A lone arginine marked one edge of the site on the target, a P-II family nitrogen regulator from Actinomycetota. Beside it lay a helical face rich in small side chains, with an acidic patch at one end and a threonine-bearing loop at the other.

The target sequence was: MKRIEAIIRPERLGQVAALLESAGINGFTITDVRGHGSSPQATGEYRGHQYQMLVAHKLLVSVFVEDDELDTAIAAIAGGATTGKAGDGFVAVSEVTATYRISTGAVEPTTP

The starting design, a 63-residue minibinder, was: DIARLPERIGDFELIKEISRDKNFNLILFDKDGRELRRVHARTARDFIRQLAEIRRYIEAALQ

The predicted pose of the binder on its target:
Amino acid sequence: MKRIEAIIRPERLGQVAALLESAGINGFTITDVRGHGSSPQATGEYRGHQYQMLVAHKLLVSVFVEDDELDTAIAAIAGGATTGKAGDGFVAVSEVTATYRISTGAVEPTTP
Amino acid sequence: DIARLPERIGDFELIKEISRDKNFNLILFDKDGRELRRVHARTARDFIRQLAEIRRYIEAALQ
């Protein structure tokens, strides 16, 4: 089993969710984050004044997939998230050694 | 078995097709419904690269 963590633009969540759901990949979680990256800084406003922000509001999408679902999940996330401009985010993949269903205590298969 | 998401980008329509058997397609149409480009990828890495190239083409054409 793999864990996918993706940083995406907040306005792209609908497209990302639609592709993931249509691909049969459900059970993703969303976290609001602030990111400092190499992309152009966003402009903020406070009491009518504009200023450049050092960080930008992004979403962290977290999803767990079987190994044979990995490429499909990455393609769905990238397909939904990309605008073609700097600051579209990135996708990181890590290995999951075990999962437990809290309601039953069952160990879910995480390796083939 | 194929996730399909159309997206309108200015006068273009981009169809993204994603399947569980690692068949990924990108199909670009102009405003008149004419197919301008069609690509196929079998890995997420190749899909991402091809998608980025198509989006750059669209951005240049919208200027």
């Amino acid at each position: 089993m793999k864990r996918i963590e993706a940083i995406i633009r907040p306005e792209r969540l609908g497209q990302v969710a639609a592709l993931l759901e249509s691909a049969g990949i459900n059970g993703f979680t969303i976290t609001d984050v602030r990111g400092h990256g190499s992309s152009p800084q966003a402009t903020g406003e406070y009491r009518g004044h504009q200023y450049q922000m050092l960080v930008a509001h992004k979403l962290l999408v977290s999803v767990f997939v079987e190994d044979d679902e990995l490429d499909t999940a990455i393609a769905a996330i990238a397909g939904g998230a990309t605008t073609g401009k700097a600051g579209d985010g990135f996708v990181a993949v890590s290995e999951v050694t075990a999962t437990y269903r809290i309601s039953t205590g069952a160990v879910e298969p995480t390796t083939p | 078995d194929i996730a399909r998401l159309p997206e309108r980008i200015g006068d273009f329509e981009l169809i993204k097709e994603i399947s569980r058997d690692k068949n990924f397609n990108l199909i670009l149409f102009d405003k008149d419904g004419r197919e301008l480009r069609r690509v196929h990828a079998r890995t997420a890495r190749d899909f991402i690269r091809q998608l980025a190239e198509i989006r750059r083409y669209i951005e240049a054409a919208l200027q």

All structures and binding outcomes here were computed, not measured. The binder laid three strands and a helix against the site, and each mutant was built on the best design so far, the incumbent, and compared with it.

The first mutant combined I18V, S19H and F24L. Binder I18 rested on target L19, T72, A75 and A76, the backbone of binder S19 hydrogen-bonded to target T72, and binder F24 covered target D71, T72 and A75. Predicted binding after these mutations was weaker, and the starting design stayed. The backbone bond survived, but the valine lost target L19 and the leucine kept only A75, suggesting that the smaller side chains underfilled the interface.

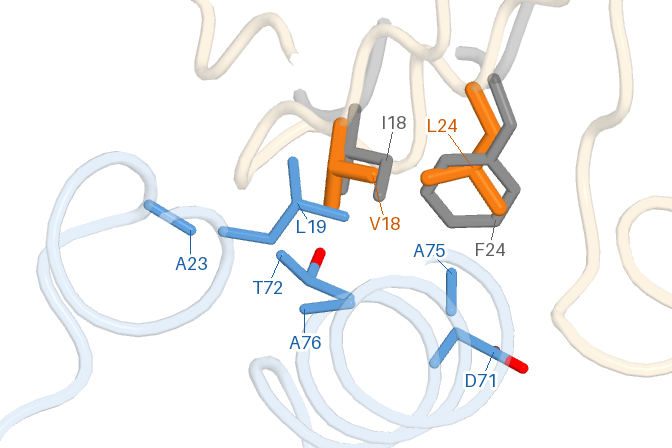
I18V and F24L are shown by target L19, T72 and A75, with old side chains gray, new ones orange and target residues blue. Throughout, dashed lines are the polar contacts of just the one model drawn; some don't hold up in repeat predictions, and the text doesn't count them.

A52R changed a helix position with no steady target contact. The mutation tightened modelled binding, and this mutant became the incumbent. The arginine found no steady partner either, so the contacts do not explain the gain.

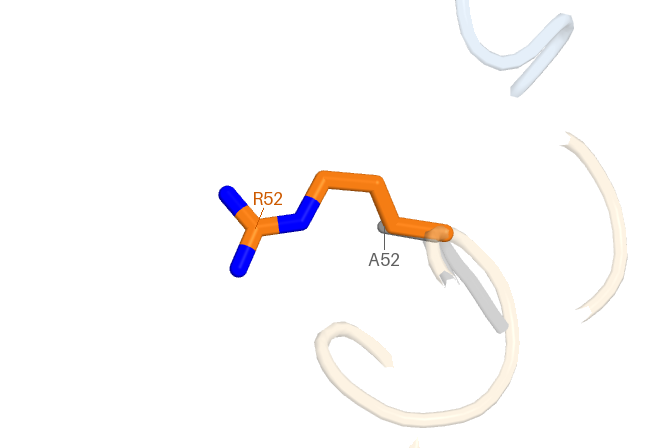
A52R is shown, with no target residue near enough to draw.

A3L and S19A altered an alanine lying against target S22 and A23 and the serine bonded to target T72. Next to the incumbent, this mutant was predicted to bind far worse and was dropped. The leucine met target A18 and S22, its backbone bonding to S22, while the new alanine only grazed T72. Binder R20 also lost its hydrogen bond to the target A23 backbone. The added bulk may have displaced the sheet, though neither mutation was tested alone.

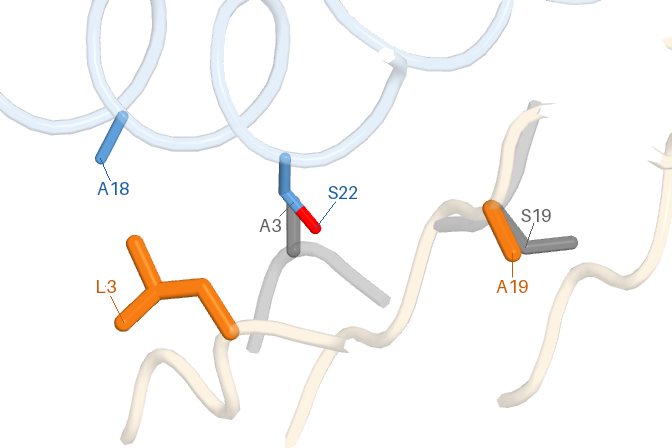
A3L and S19A are shown with target A18 and S22, the old binder laid onto the new pose.

K16G came with A44L. The lysine had hydrogen-bonded to target Q15 and the G79 backbone, and the alanine sat against target D71 and I74. The pair severely undermined the computed interaction and was discarded. The binder could not be placed reliably, so there were no new contacts to read. Glycine could have loosened the strand, or leucine crowded a close fit.

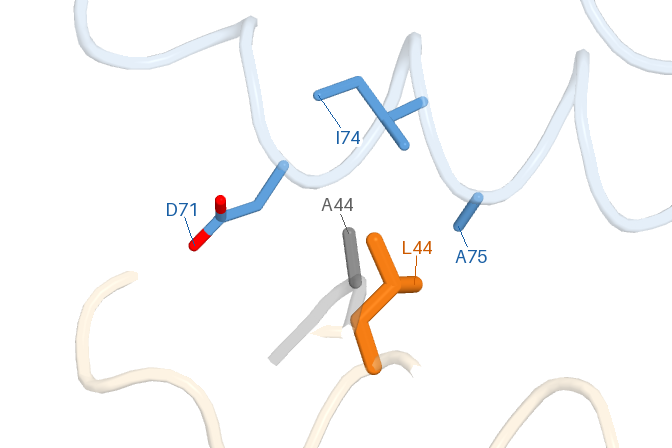
A44L is shown beside target D71, I74 and A75.

R55K exchanged a helix arginine that lay along target T82, T83 and G84, near the like charge of target R12. Predicted binding afterwards was about the same, and the incumbent stood. The lysine touched target T83 and hydrogen-bonded to the T82 backbone while remaining near R12, apparently an even trade.

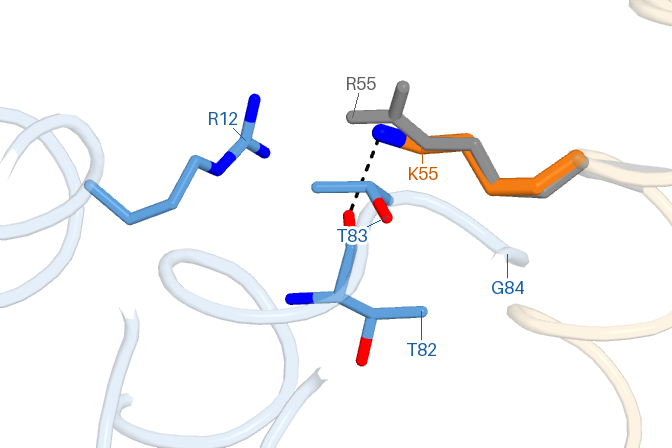
R55K is shown with target R12, T82, T83 and G84.

R55A shortened that same arginine, while E59N replaced a glutamate that just brushed target K85. Together they tightened predicted binding, and both were carried forward. Binder A55 hardly reached the loop, but binder N59 hydrogen-bonded to the target T83 backbone. That bond, or less positive charge near target R12, could have helped; the pair did not separate them.

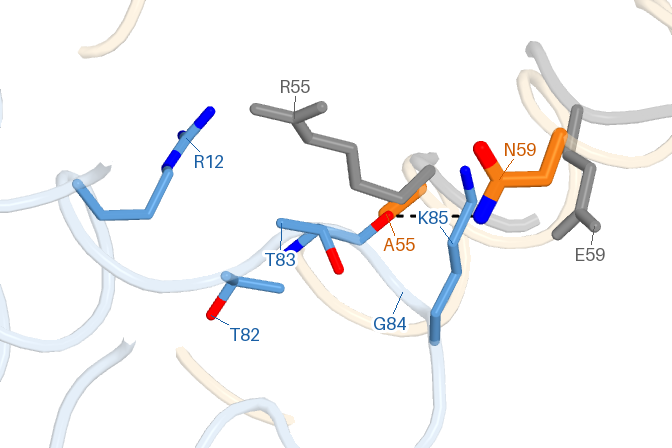
R55A and E59N are shown with target R12 and T82 through K85.

K22P replaced a lysine leaning on target D71, and A55R restored arginine where alanine skimmed the target loop. Against the new incumbent, the mutant was predicted to bind far worse and was set aside. No dependable binding arrangement emerged. Proline might have distorted the third strand, or the returning charge might have been unwelcome.

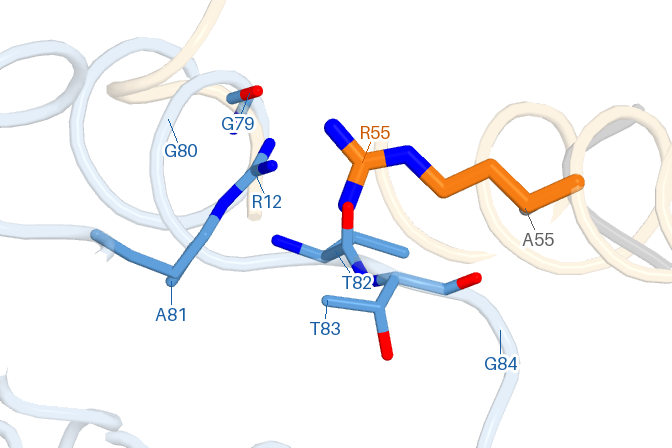
A55R is shown near target R12 and G79 through G84, the mutant laid onto the earlier design's pose.

K22P was then made alone, again removing the lysine against target D71. The modelled interaction was badly undermined, so the lysine stayed. Once more the binder had no reliable placement, showing that proline sufficed for a large loss. It lacks an amide hydrogen and restricts the backbone, so it probably disturbed the strand carrying binder F24.

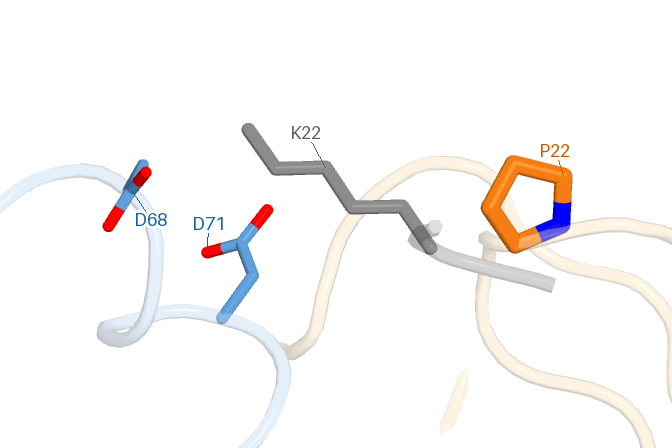
K22P is shown near target D68 and D71, the mutant laid onto the earlier design's pose.

F24L, by itself, replaced the ring spanning target D71, T72 and A75. Computed binding after the mutation was weaker, and phenylalanine was retained. Leucine reached only target A75. A broad ring seemed better able to cover this stretch of helix than a shorter, branched side chain.

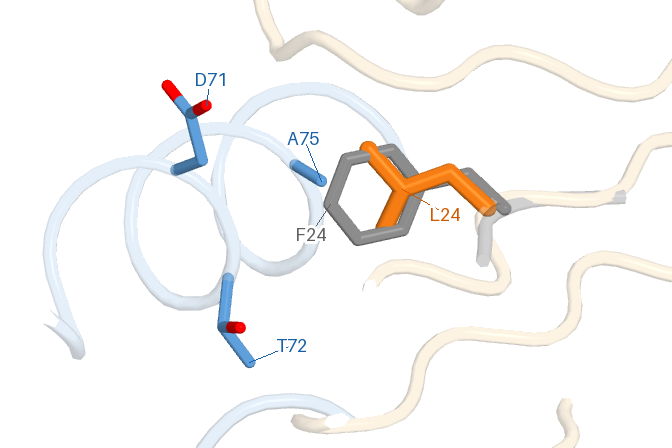
F24L is shown against target D71, T72 and A75.

N59Y exchanged the asparagine bonded to the target T83 backbone. Built into the incumbent, it loosened predicted binding and was not kept. The tyrosine lay against target K85, without the hydrogen bond in this model. A compact polar group apparently suited the loop's edge better.

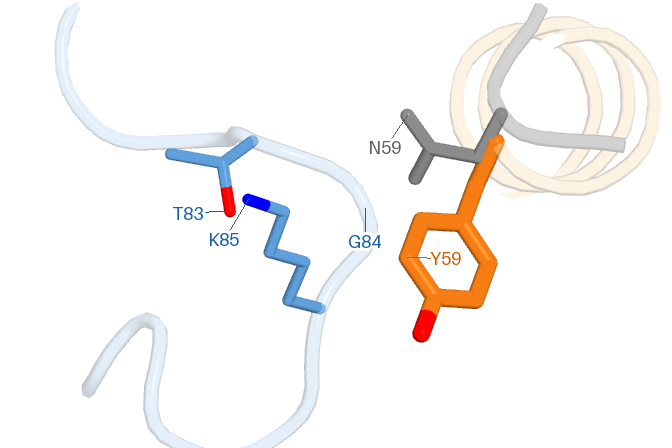
N59Y is shown beside target T83, G84 and K85.

R20Y was paired with L51Q. The arginine had formed a salt bridge with target E69 and a hydrogen bond to the A23 backbone, and the leucine touched target G79 and T82. The mutant was expected to bind worse than the incumbent, which remained. Tyrosine settled on target A23 and G24, and glutamine hydrogen-bonded to target T82 and the A78 backbone. Binder A44 gained a backbone bond to target D71, but the salt bridge and binder N59's bond to target T83 disappeared, losses that plausibly outweighed the gains.

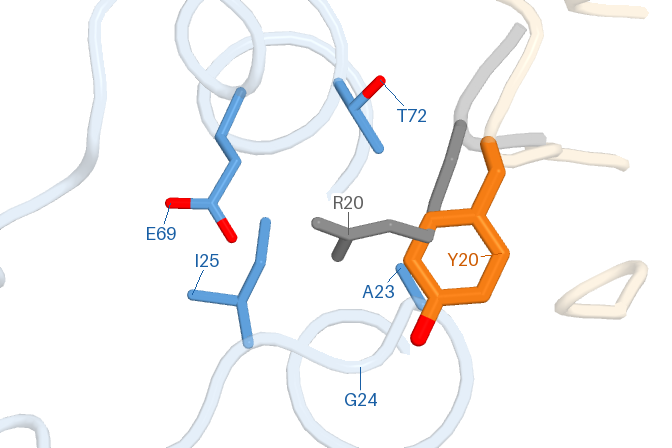
R20Y is shown with target A23, G24 and E69.

R20N and A44Y changed that salt-bridging arginine and the alanine against target D71 and I74. They greatly undermined the predicted interaction and were dropped. Asparagine scarcely reached target A23 and T72, while tyrosine kept the alanine's partners. Although binder K22 gained a salt bridge to target D71, binder S19 lost its bond to target T72 and binder F24 came off target D71 and T72. The tyrosine may have propped the surfaces apart, compounding the loss of arginine.

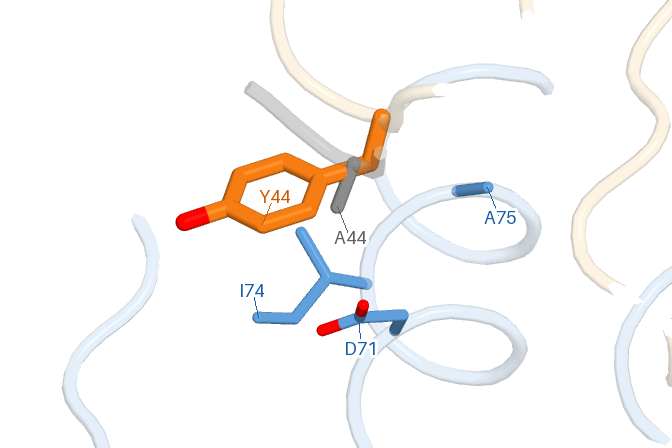
A44Y is shown against target D71, I74 and A75.

T43S, E53A and A55M came together. The threonine had grazed target D71, the glutamate had no steady target partner, and the alanine skimmed target T82 through G84. Modelled binding after these mutations was stronger, and all three entered the incumbent. Binder S43 and A53 added no contacts, but methionine rested on target T83, and the binder A44 backbone bonded to target D71. Better packing on the loop is a plausible reason, although no mutation was isolated.

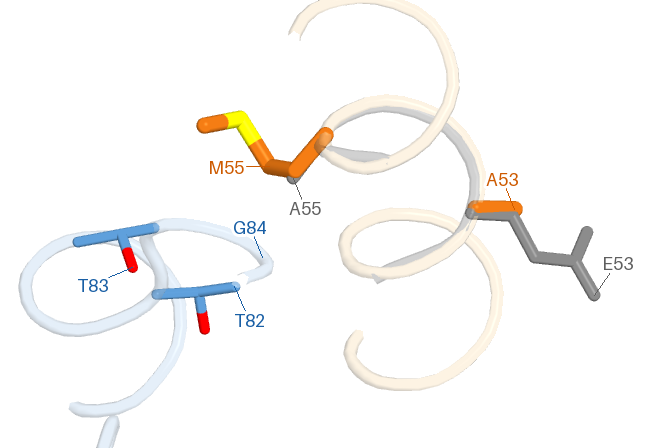
A55M and E53A are shown with target T82, T83 and G84.

E7S removed the first-strand glutamate that formed a salt bridge with target R12. The mutation loosened computed binding, so glutamate stayed. Serine only brushed target Q15, presumably lacking both the reach and the charge to engage the arginine.

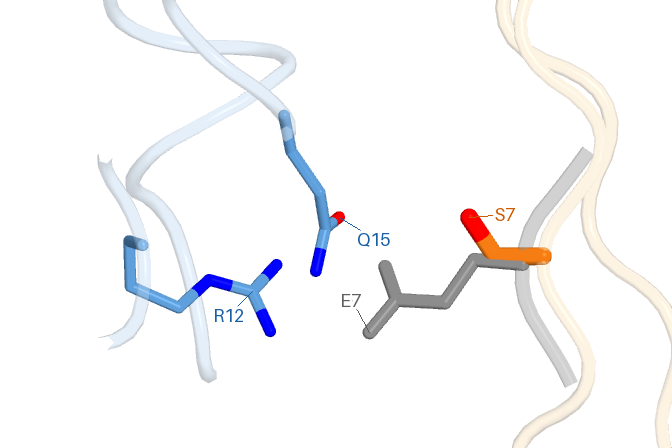
E7S is shown with target R12 and Q15.

K16L and R20M replaced the lysine bonded to the target G79 backbone and the arginine that held target E69 and A23. Compared with the incumbent, the mutant was predicted to bind far worse and was rejected. Leucine still touched target G79, the new methionine lay on target I25, E69 and T72, and binder M55 reached target G84. Nonpolar contact apparently could not replace the lost hydrogen bonds and salt bridge.

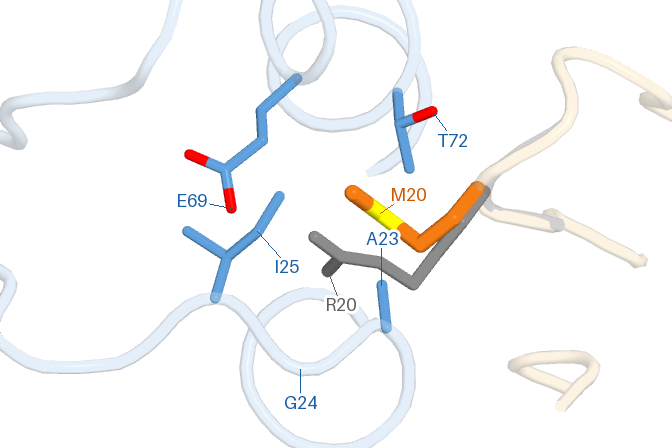
R20M is shown with target I25, E69 and T72.

L5W, I18Y and N59Y put aromatic rings in place of a leucine on target Q15 and L19, an isoleucine on target L19, A75 and A76, and the asparagine bonded to target T83. The computed interaction was heavily undermined, leaving the incumbent in place. Tryptophan added target A18, binder Y18 traded target A75 for A23, and binder Y59 moved to target K85. Binder F47 also lost target G79, hinting that the rings were too large for close seating.

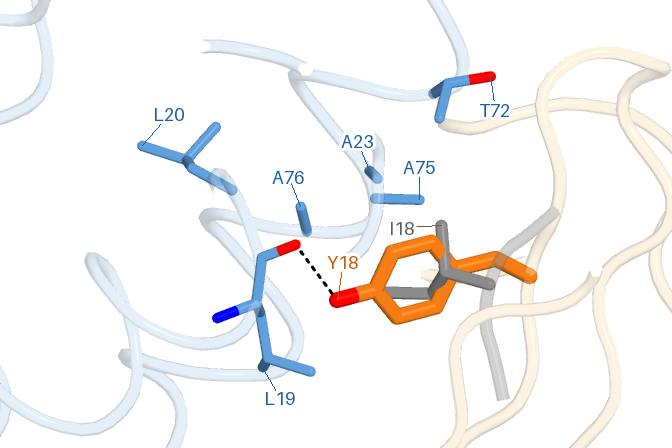
I18Y is shown among target L19, A23, A75 and A76.

N59Y was also tried alone alongside binder M55, again replacing the asparagine bonded to the target T83 backbone. Predicted binding afterwards was weaker, and asparagine remained. This time tyrosine kept that bond and touched target G84 and K85, while binder R20 bonded to the target G24 backbone and binder M55 reached target G84. The contacts do not explain this loss, and a missing hydrogen bond cannot be the general reason tyrosine fared poorly.

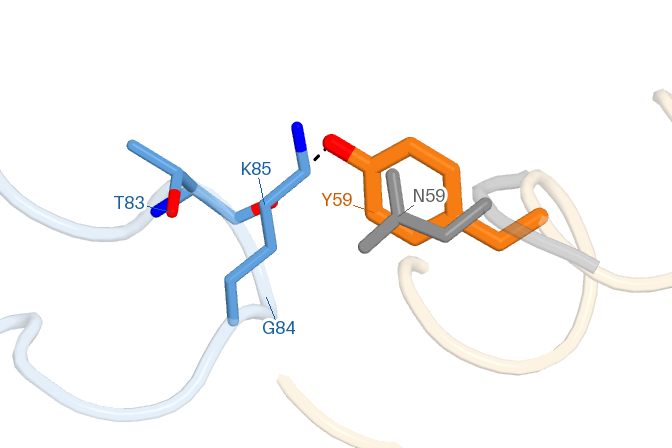
N59Y is shown with target T83, G84 and K85.

M55R put arginine in place of the methionine resting on target T83. The mutation roughly preserved modelled binding, and the incumbent was kept. Arginine lay on target T83 and hydrogen-bonded to its backbone, despite approaching R12. Any repulsion there was probably modest or offset by the bond.

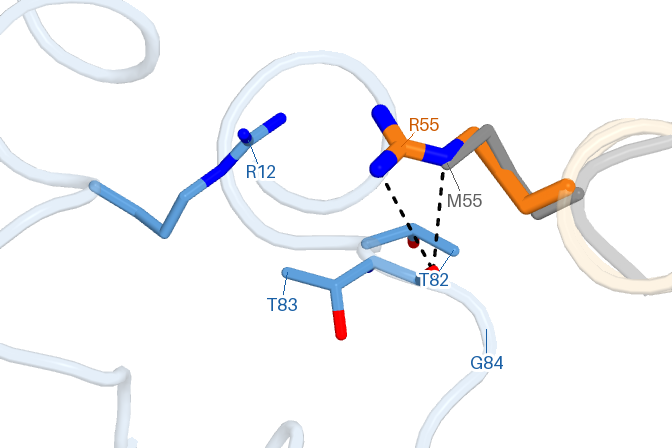
M55R is shown with target R12, T82, T83 and G84.

The best design overall carried T43S, A52R, E53A, R55M and E59N. It was predicted to bind far better than the start, with a confidently modelled interface.

Its sequence was: DIARLPERIGDFELIKEISRDKNFNLILFDKDGRELRRVHARSARDFIRQLRAIMRYINAALQ

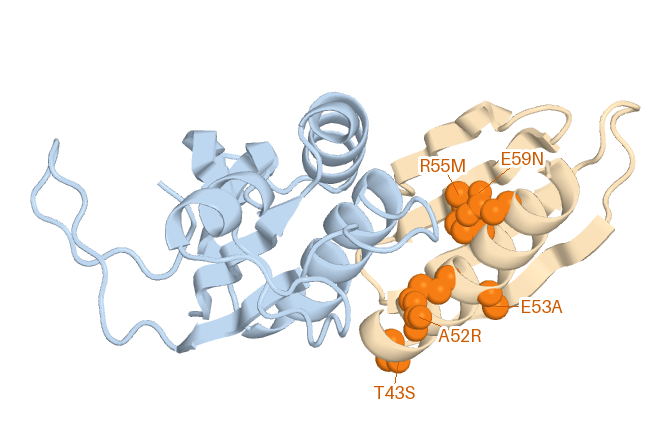
The final complex is shown with the target pale blue, the binder pale orange and side chains that differ from the start as orange spheres.

Against this target, the predictions favored a closely fitted nonpolar core, with binder I18 and F24 over target A75, surrounded by binder A3, L5, A44, F47, I48 and L51. Position 24 preferred phenylalanine to leucine. Mutants with more bulk at binder positions 3, 5, 18 or 44 fared far worse, though each carried other mutations too.

Around that core, they favored matched polar partners: glutamate at binder position 7 for target R12, and, on the evidence of combined mutations, lysine at 16 for the target G79 backbone, arginine at 20 for target E69 and a backbone bond from 19 to target T72. Near the target loop, asparagine at 59 was preferred, while 55 accepted methionine or arginine about equally. Arginine at 52 helped without a steady contact. The changes to avoid were proline at 22, tyrosine at 59 and stripping the charged side chains from 7, 16 and 20.